Biochemist: The target is a STAS/SEC14 domain-containing protein from a Bacillota bacterium: MEIKTLTHKGKELLYLDFSYGDMLDKKQEVLNLIEEAKSYIAKQAPNSLLTLTNVTGLRFSMELVNTIKDFSLHNQPYVKAAAIVGIAGIQKVAYDAVIKLTKRNIPLFPSVEEAMDWLVEQ

The starting nanobody is: QVQLQESGGGLVQAGGSLRLSCKASGITFSSFIMTWYRQAPGKERELVALITSGGRSDTVDSVKGRFTISRDNVQNTVYLEMNNLKPEDTAVYYCNALHLRSDTDYWGQGTQVTVSS

This is the structural model for those sequences.
């Protein structure tokens, strides 16, 4: 799990990699990365970020749903476009509830490459 | 005071069925997302099923087609119907109630399900 910048087709993306994280047994590691990401994002210019969030293999808990809601609302002023990869199965139901509540437009993509291709056109 | 009380667990033969209930008090039940988790001995707790306040539901792949989650907002109760039970379904089953807007969740005490071969 890490936060890093990537360059794709000449544009900078903020890559938020939560893949194979564990909100059930190692939740503090996930929460620490979220706080690191919030701190970094809050230092950026308004409406400047293209963000890609990867949750592939993330062991899901309902506490994460609240945390993602708060994270999404915190980031909104700084993010021009956001995309998510790795939502599968039952996680889709929770994702839809968060999107409905926050009114954010954060599309799901089947792969990192497809998400990056979409983000650079925003 | 908020309470979630699971019931309906027990010993059952493989291929059998059980219906778990989780009755809530002290919350505005209809505005909560309700979830079932399970934990087998020596294993990590895992998500099983989820139902939103609006009634949209799903189960994890390992129980898809065998387990069904539902809710009754009049009786403040969430259910887990478990069919075609297998020994690997043996676990303590917990319900969880989550209120997204207030960032608040609650847990039940759990109910044991034991599936014998």
């Amino acid at each position: 799990m890490e936060i890093k910048t990537l360059t794709h087709k000449g544009k900078e993306l903020l890559y938020l990699d939560f893949s194979y994280g564990d909100m059930l047994d190692k939740k503090q590691e996930v929460l620490n990365l979220i706080e690191e990401a919030k701190s970094y994002i809050a230092k950026q210019a308004p409406n400047s970020l293209l963000t890609l969030t990867n949750v592939t293999g993330l062991r899901f808990s309902m506490e994460l749903v609240n945390t993602i809601k708060d994270f999404s609302l915190h980031n909104q002023p700084y993010v021009k476009a956001a995309a998510i990869v790795g939502i599968a199965g039952i996680q889709k139901v929770a994702y839809d509830a968060v999107i409905k509540l926050t009114k954010r437009n954060i599309p799901l993509f089947p792969s990192v490459e497809e998400a990056m291709d979409w983000l650079v056109e925003q | 005071q908020v309470q979630l009380q699971e019931s309906g667990g027990g010993l059952v033969q493989a291929g059998g069925s059980l219906r778990l209930s989780c009755k809530a008090s002290g919350i505005t039940f209809s505005s909560f997302i309700m979830t079932w988790y399970r934990q087998a001995p020596g294993k990590e707790r895992e998500l099983v099923a989820l139902i939103t306040s609006g009634g949209r539901s799903d189960t994890v792949d390992s129980v898809k087609g065998r387990f069904t989650i539902s809710r009754d907002n009049v009786q403040n109760t969430v259910y887990l119907e478990m069919n075609n039970l297998k020994p690997e379904d043996t676990a303590v089953y917990y319900c969880n109630a989550l209120h997204l807007r207030s960032d608040t969740d609650y847990w039940g005490q759990g109910t044991q399900v034991t599936v014998s071969s």

How does it sit?

Structural biologist: Every structure and binding effect here is predicted by computer, not measured at the bench. Numbering runs sequentially along each chain, without an antibody scheme.

The nanobody covers a largely helical patch. Its I33, T35, Y37, L50 and L98 surround target M62. In CDR3, L100 lies against target V65, N66, A97 and L101, while D103 hydrogen-bonds to target N66. In CDR2, L50 and D58 meet target I90 and V93, and R56 forms a salt bridge with target D96. Framework residues reach the target loop carrying R59 and F60.

Biochemist: What does I33T/D103R do?

Structural biologist: This mutant scores below the starting design. It gives up CDR1's isoleucine against target M62 and CDR3's aspartate on target N66, and no reliable binding pose emerges. Arginine near target K69 might be repelled, but either edit could be responsible.

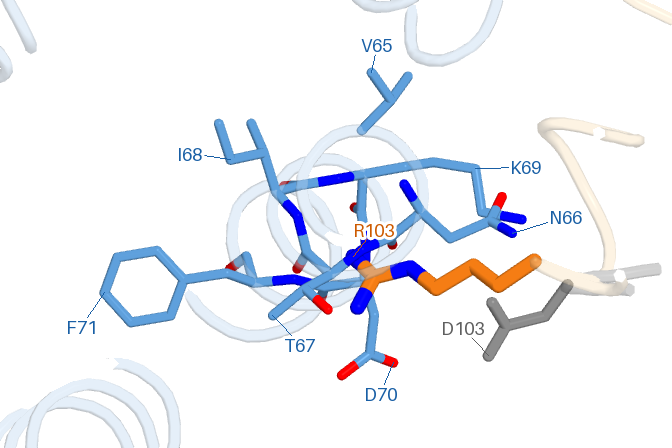
D103R overlaid on the earlier pose near target N66, K69 and D70, with the old side chain gray, the new one orange and target residues blue. Each close-up shows one of several predicted models, with close polar atoms joined by dashes; some don't hold up in repeat predictions, and the text doesn't count them.

Biochemist: And I33L?

Structural biologist: Predicted affinity is essentially unchanged. Leucine rests on target M62 as isoleucine does, so either hydrophobic shape seems acceptable. The starting design remains the template, the best so far, on which each mutant is built.

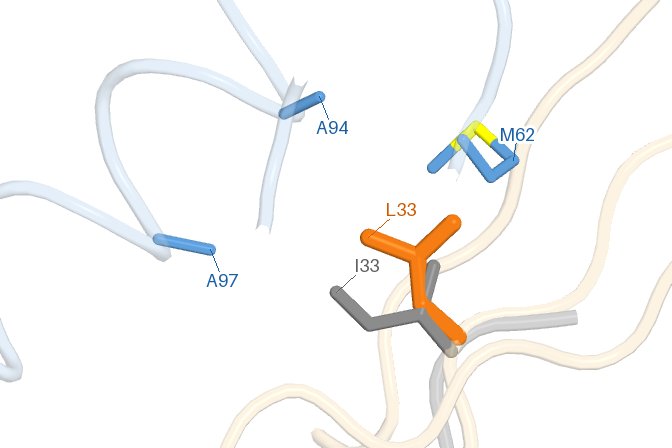
I33L with target M62, A94 and A97.

Biochemist: What about S53F/T104S?

Structural biologist: It scores level with the template and is set aside. Position 53 in CDR2 makes no lasting target contact with either side chain, and 104 in CDR3 only grazes target N66. Binder D103 gains a salt bridge to target K69 while binder L98 leaves N66, with no net benefit.

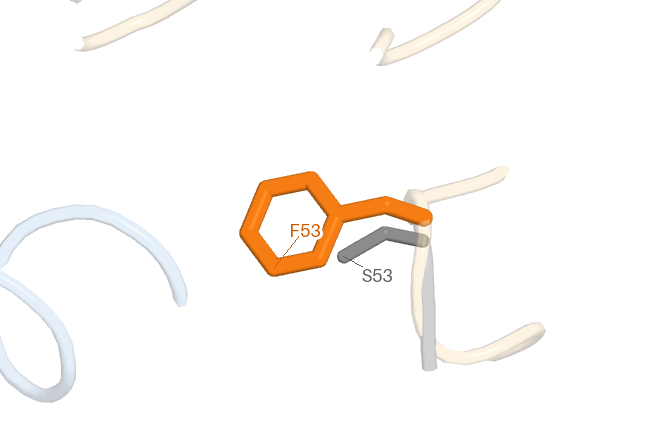
S53F, with no target residue near enough to draw.

Biochemist: How does D103S fare?

Structural biologist: It is expected to enhance affinity. Aspartate hydrogen-bonds to target N66; serine still touches N66 but bonds to target K69. Binder L100 also gains packing against target K69 and V98. Perhaps a small, neutral side chain lets CDR3 settle closer to the helix. D103S joins the template.

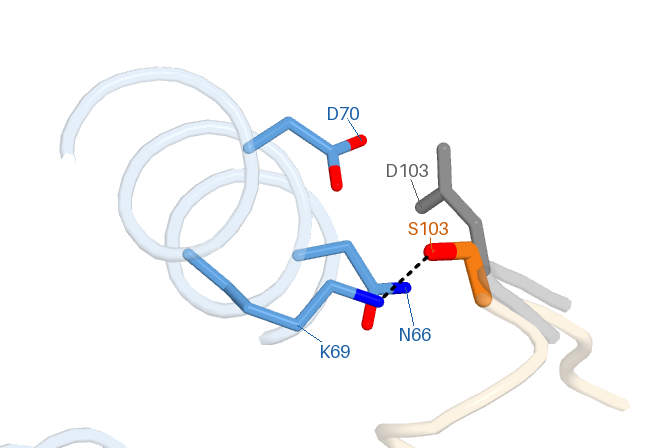
D103S with target N66, K69 and D70.

Biochemist: What happens with D58W/L98Q?

Structural biologist: The modelled interface deteriorates sharply. In the template, binder D58 lies against target I90, and binder L98 against target M62 and N66. The mutant has no dependable pose. Tryptophan may be too bulky, or glutamine too polar beside the methionine.

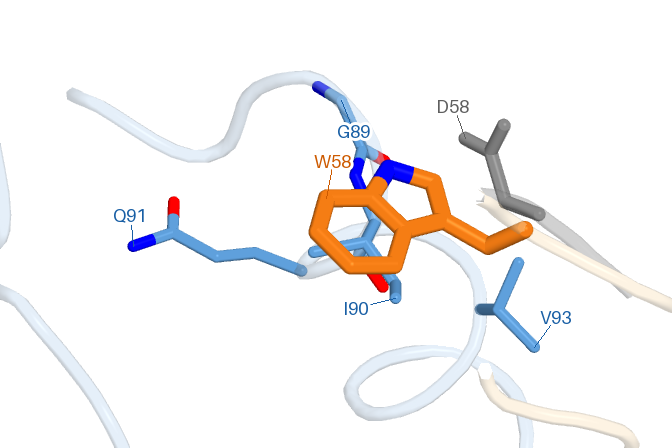
D58W overlaid on the earlier pose near target G89, I90 and V93.

Biochemist: And R56S/L98Y?

Structural biologist: This is expected to be a much weaker binder. Serine cannot reproduce R56's salt bridge to target D96 or its reach across target V93, and tyrosine puts a broad ring where leucine fits against target M62. The pose becomes uncertain, and the two edits' effects cannot be separated.

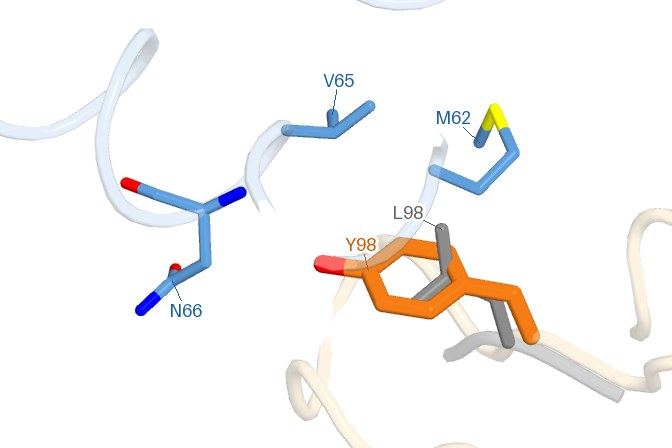
L98Y with target M62, V65 and N66.

Biochemist: What comes of L100I/R101K?

Structural biologist: The pair is expected to hurt. Binder L100 packs against target V65, K69, A97, V98 and L101; isoleucine keeps only V65 and L101 among these. Both binder positions retain their backbone hydrogen bonds to target K69, and the new lysine touches target L101. Isoleucine's branching closer to the backbone may fit less well, though the lysine could contribute.

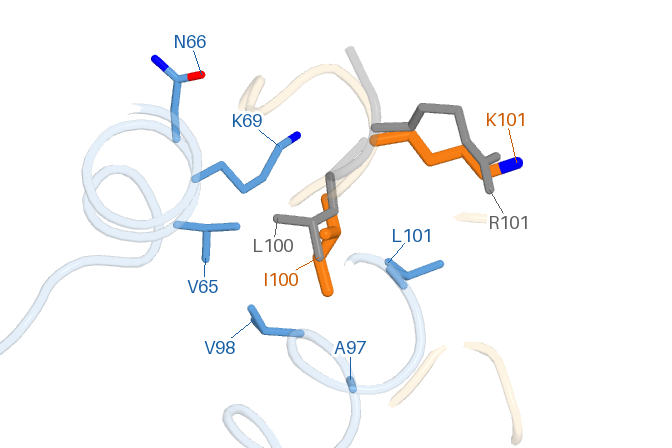
L100I/R101K with target V65, K69, A97, V98 and L101.

Biochemist: How about G54E/D105E?

Structural biologist: The modelled interface improves. Neither original residue holds a steady target contact. Glutamate at 54 now reaches from CDR2 to form a salt bridge with target K100, while E105 in CDR3 just brushes target M62 and E63. The charge pair is the likelier explanation, though it isn't tested alone. Both edits are carried forward.

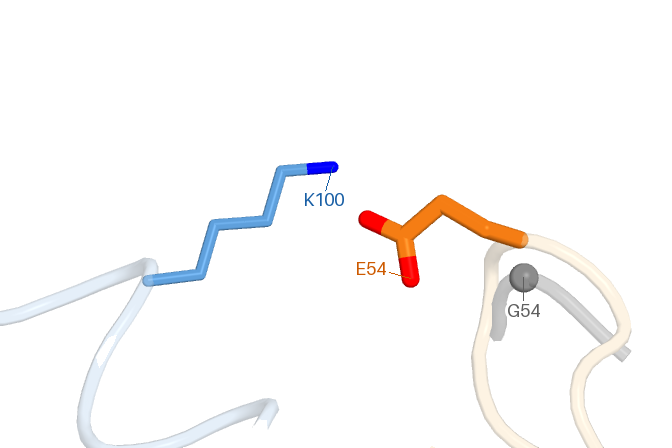
G54E with target K100.

Biochemist: What does S53T/L98M give?

Structural biologist: It is expected to be a much stronger binder. Position 53 stays off the target, and methionine at 98 meets target M62 and N66, just as leucine does. Binder L100 and S103 gain contacts with N66, while binder L100 loses target V98 and L101, and binder L47 loses target I90. A flexible methionine may fit more snugly, but these exchanges don't clearly explain so large a gain. Both edits enter the template.

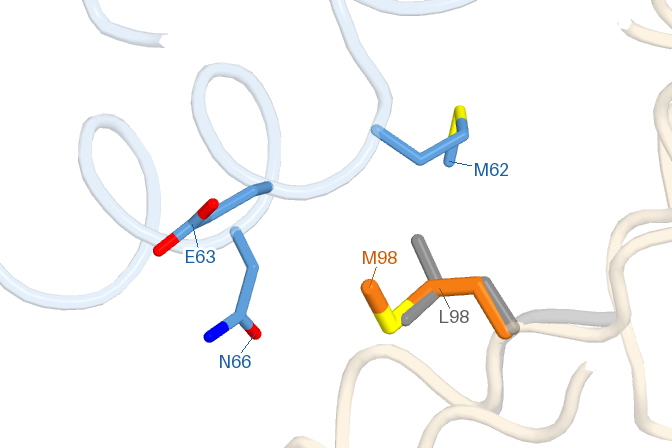
L98M with target M62, E63 and N66.

Biochemist: And L50S?

Structural biologist: That is expected to reduce affinity greatly. The template's L50 sits among target F60, I90 and V93, all hydrophobic. With serine, no convincing pose remains. A small polar group presumably leaves that patch poorly covered, and here the loss belongs to a single edit.

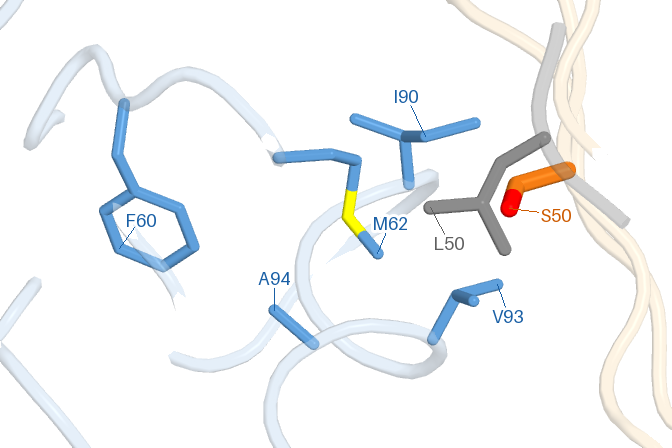
L50S with target F60, M62, I90, V93 and A94.

Biochemist: What about H99N/S102T?

Structural biologist: The mutant scores above the template. Neither CDR3 position has a steady target contact beforehand; afterward N99 skims target N66, and T102 remains clear. Binder R45 regains a backbone hydrogen bond to target R59. An effect on loop shape is possible, but the contacts explain little. Both edits are kept.

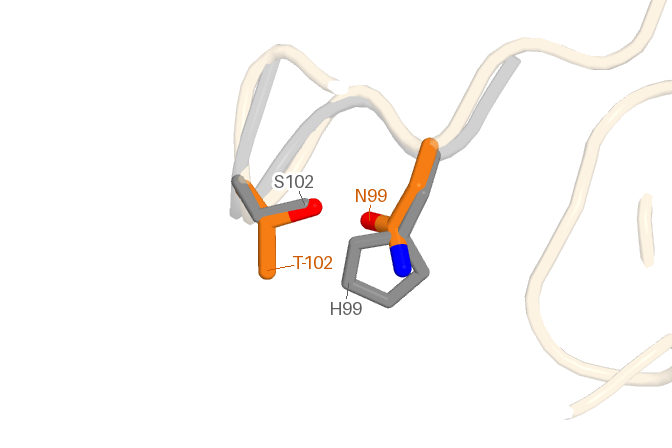
H99N/S102T, with no target residue within drawing range.

Biochemist: How does E54Y compare?

Structural biologist: The two score about equally. Tyrosine trades the salt bridge with target K100 for packing against that same lysine. Binder E44 also leaves target L24, and binder R56 moves away from the like charge of target K92. Reaching K100 may matter more than carrying a negative charge. The template keeps E54.

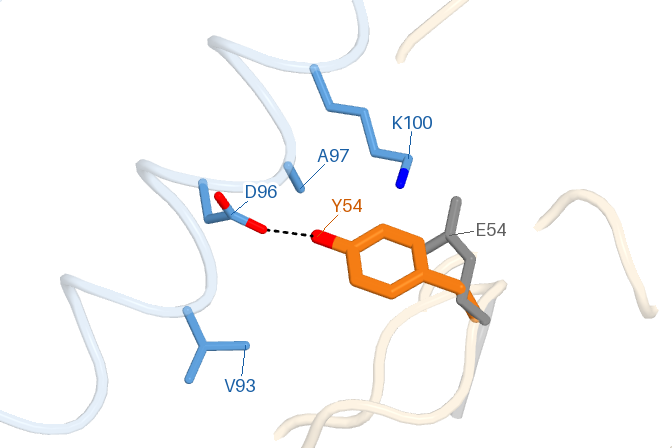
E54Y with target V93, D96, A97 and K100.

Biochemist: What happens with T52K/L100H?

Structural biologist: It is expected to hurt badly. Binder T52 in CDR2 only grazes target V93, while binder L100 rests on target V65 and N66. The mutant cannot be placed with confidence. Histidine may be too polar for leucine's site, or the long, charged lysine may be hard to accommodate.

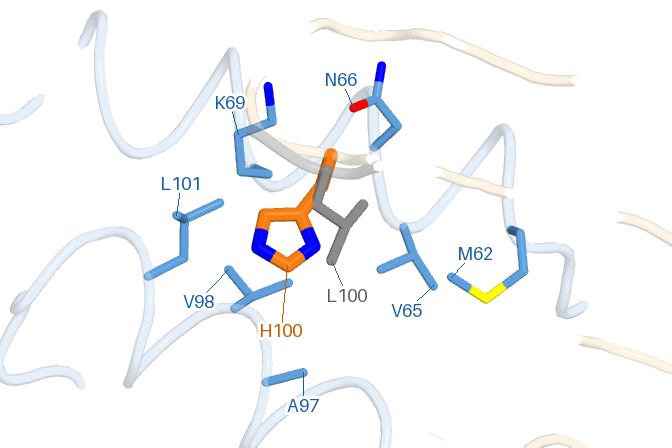
L100H overlaid on the earlier pose near target V65, N66, K69 and V98.

Biochemist: And L50T/R56D?

Structural biologist: This one scores far below the template. Threonine still touches target I90 and V93, though with less hydrophobic bulk. Aspartate at 56 loses the salt bridge to target D96 and hardly reaches V93. Reversing the charge near D96 is plausibly costly, but so is shrinking L50, and a few new contacts elsewhere don't compensate.

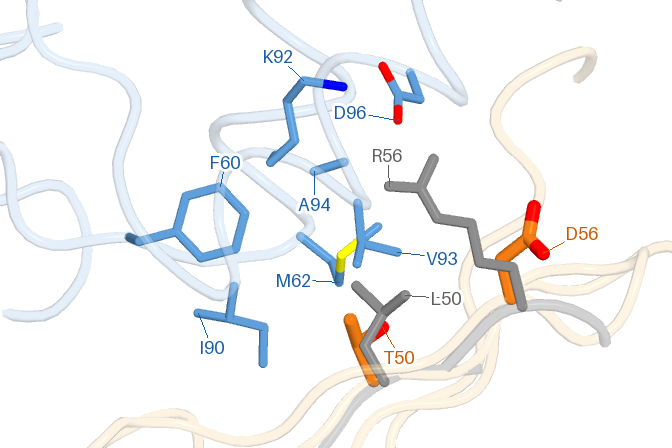
L50T/R56D with target F60, I90, V93 and D96.

Biochemist: What does M98N/L100F do?

Structural biologist: A steep reduction in affinity is expected. Asparagine at 98 loses methionine's hold on target M62 and N66. Phenylalanine keeps leucine's contacts and adds target M62 and V98, yet binder T35 leaves M62 and binder R45 loses its bond to target R59. Extra contacts at one position need not mean a better overall fit.

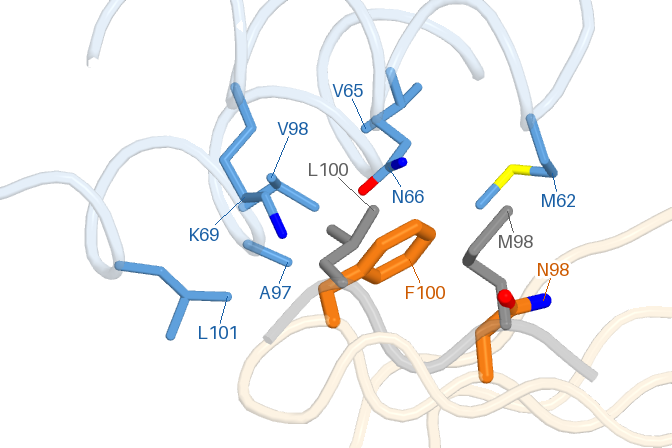
L100F/M98N with target M62, V65, N66 and V98.

Biochemist: How about T35N/L100A?

Structural biologist: The modelled interface deteriorates markedly. Asparagine in CDR1 scarcely meets target M62, where threonine packs. Alanine keeps the backbone bond to target K69 and touches target V98, but loses V65 and N66. Some framework and CDR2 contacts go too. Both edits remove nonpolar surface, which probably loosens the fit.

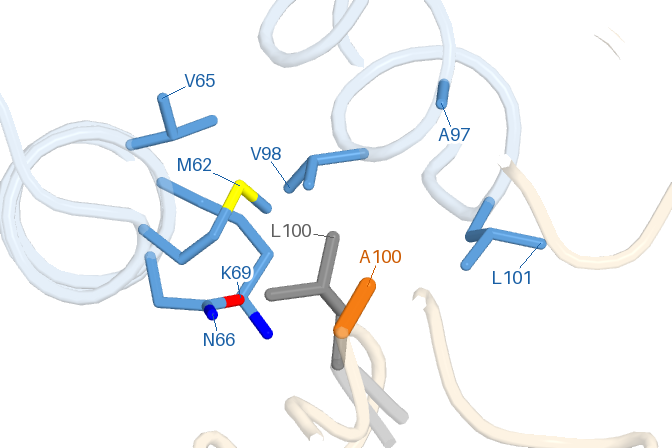
L100A with target V65, N66, K69 and V98.

Biochemist: What comes of S31L/F32Y?

Structural biologist: No appreciable change in binding is expected. These CDR1 positions have no steady target contact before or after, so the added bulk apparently has nothing to grip. The template stays.

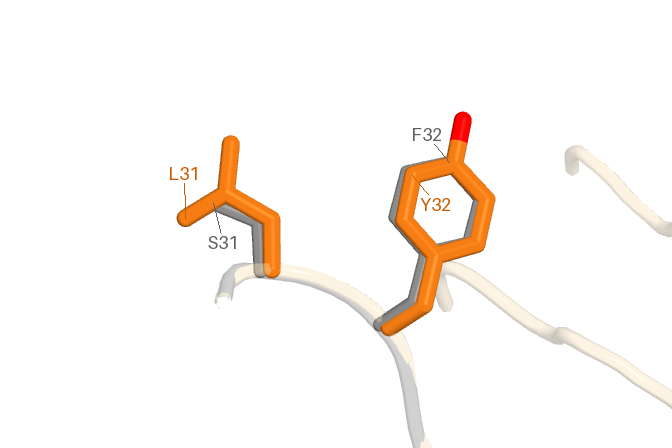
S31L/F32Y, with no target residue close enough to show.

Biochemist: And R56M/S103Q?

Structural biologist: The expectation is a far weaker binder. Methionine has length but no charge to pair with target D96. Glutamine is larger than S103, which now hydrogen-bonds to both target N66 and K69. Without a trustworthy pose, lost charge pairing and crowding both remain possible causes.

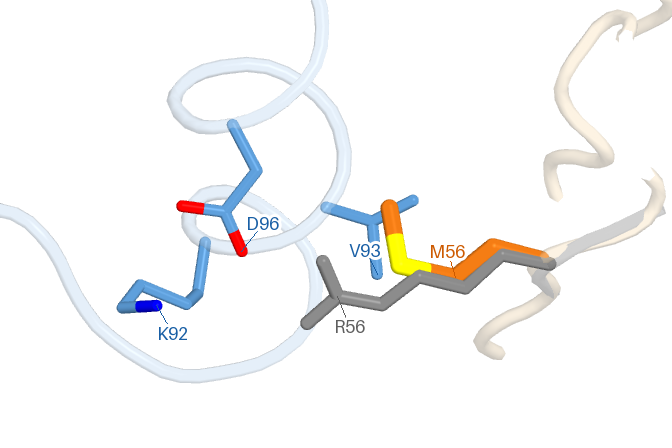
R56M overlaid on the earlier pose near target K92, V93 and D96.

Biochemist: What about I33G/L100I?

Structural biologist: It scores far below the template. Glycine removes the side chain resting on target M62, and isoleucine reshapes the one against target V65 and N66. No clear pose results. L100I also appears in an earlier weaker mutant, so glycine may not bear all the blame.

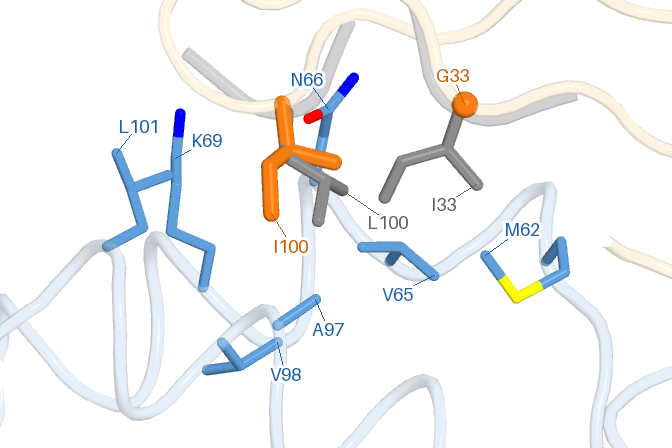
L100I/I33G with target M62, V65, N66 and K69.

Biochemist: Which design comes out best overall?

Structural biologist: The template carrying S53T/G54E/L98M/H99N/S102T/D103S/D105E. It scores far above the start and has a confidently predicted interface: QVQLQESGGGLVQAGGSLRLSCKASGITFSSFIMTWYRQAPGKERELVALITTEGRSDTVDSVKGRFTISRDNVQNTVYLEMNNLKPEDTAVYYCNAMNLRTSTEYWGQGTQVTVSS

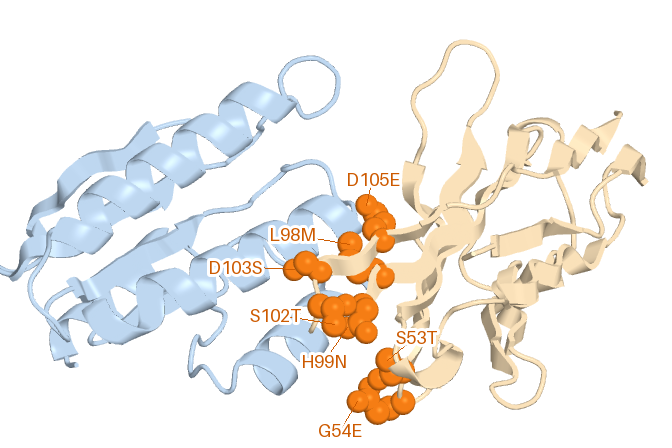
The final complex, with the target pale blue, the binder pale orange and side chains differing from the start as orange spheres.

Biochemist: So what does this target want from a binder?

Structural biologist: The predictions favor hydrophobic cover for two neighboring patches. Target I90 and V93 are served by leucine at binder position 50. Target M62 is surrounded by isoleucine or leucine at 33, threonine at 35 and methionine at 98, with Y37 bonding to its backbone. Beside it, binder L100 covers target V65 and N66.

Around these, they favor serine at 103 for target N66 and K69, arginine at 56 for target D96, and glutamate or tyrosine at 54 for target K100. Larger side chains at 31, 32 and 53 bring no evident gain.

They argue against shrinking L50 to a polar residue, removing the positive charge at 56, putting polar or aromatic residues at 98, or replacing L100. Only L50S demonstrates its cost alone; the other warnings rest on paired edits and are less certain.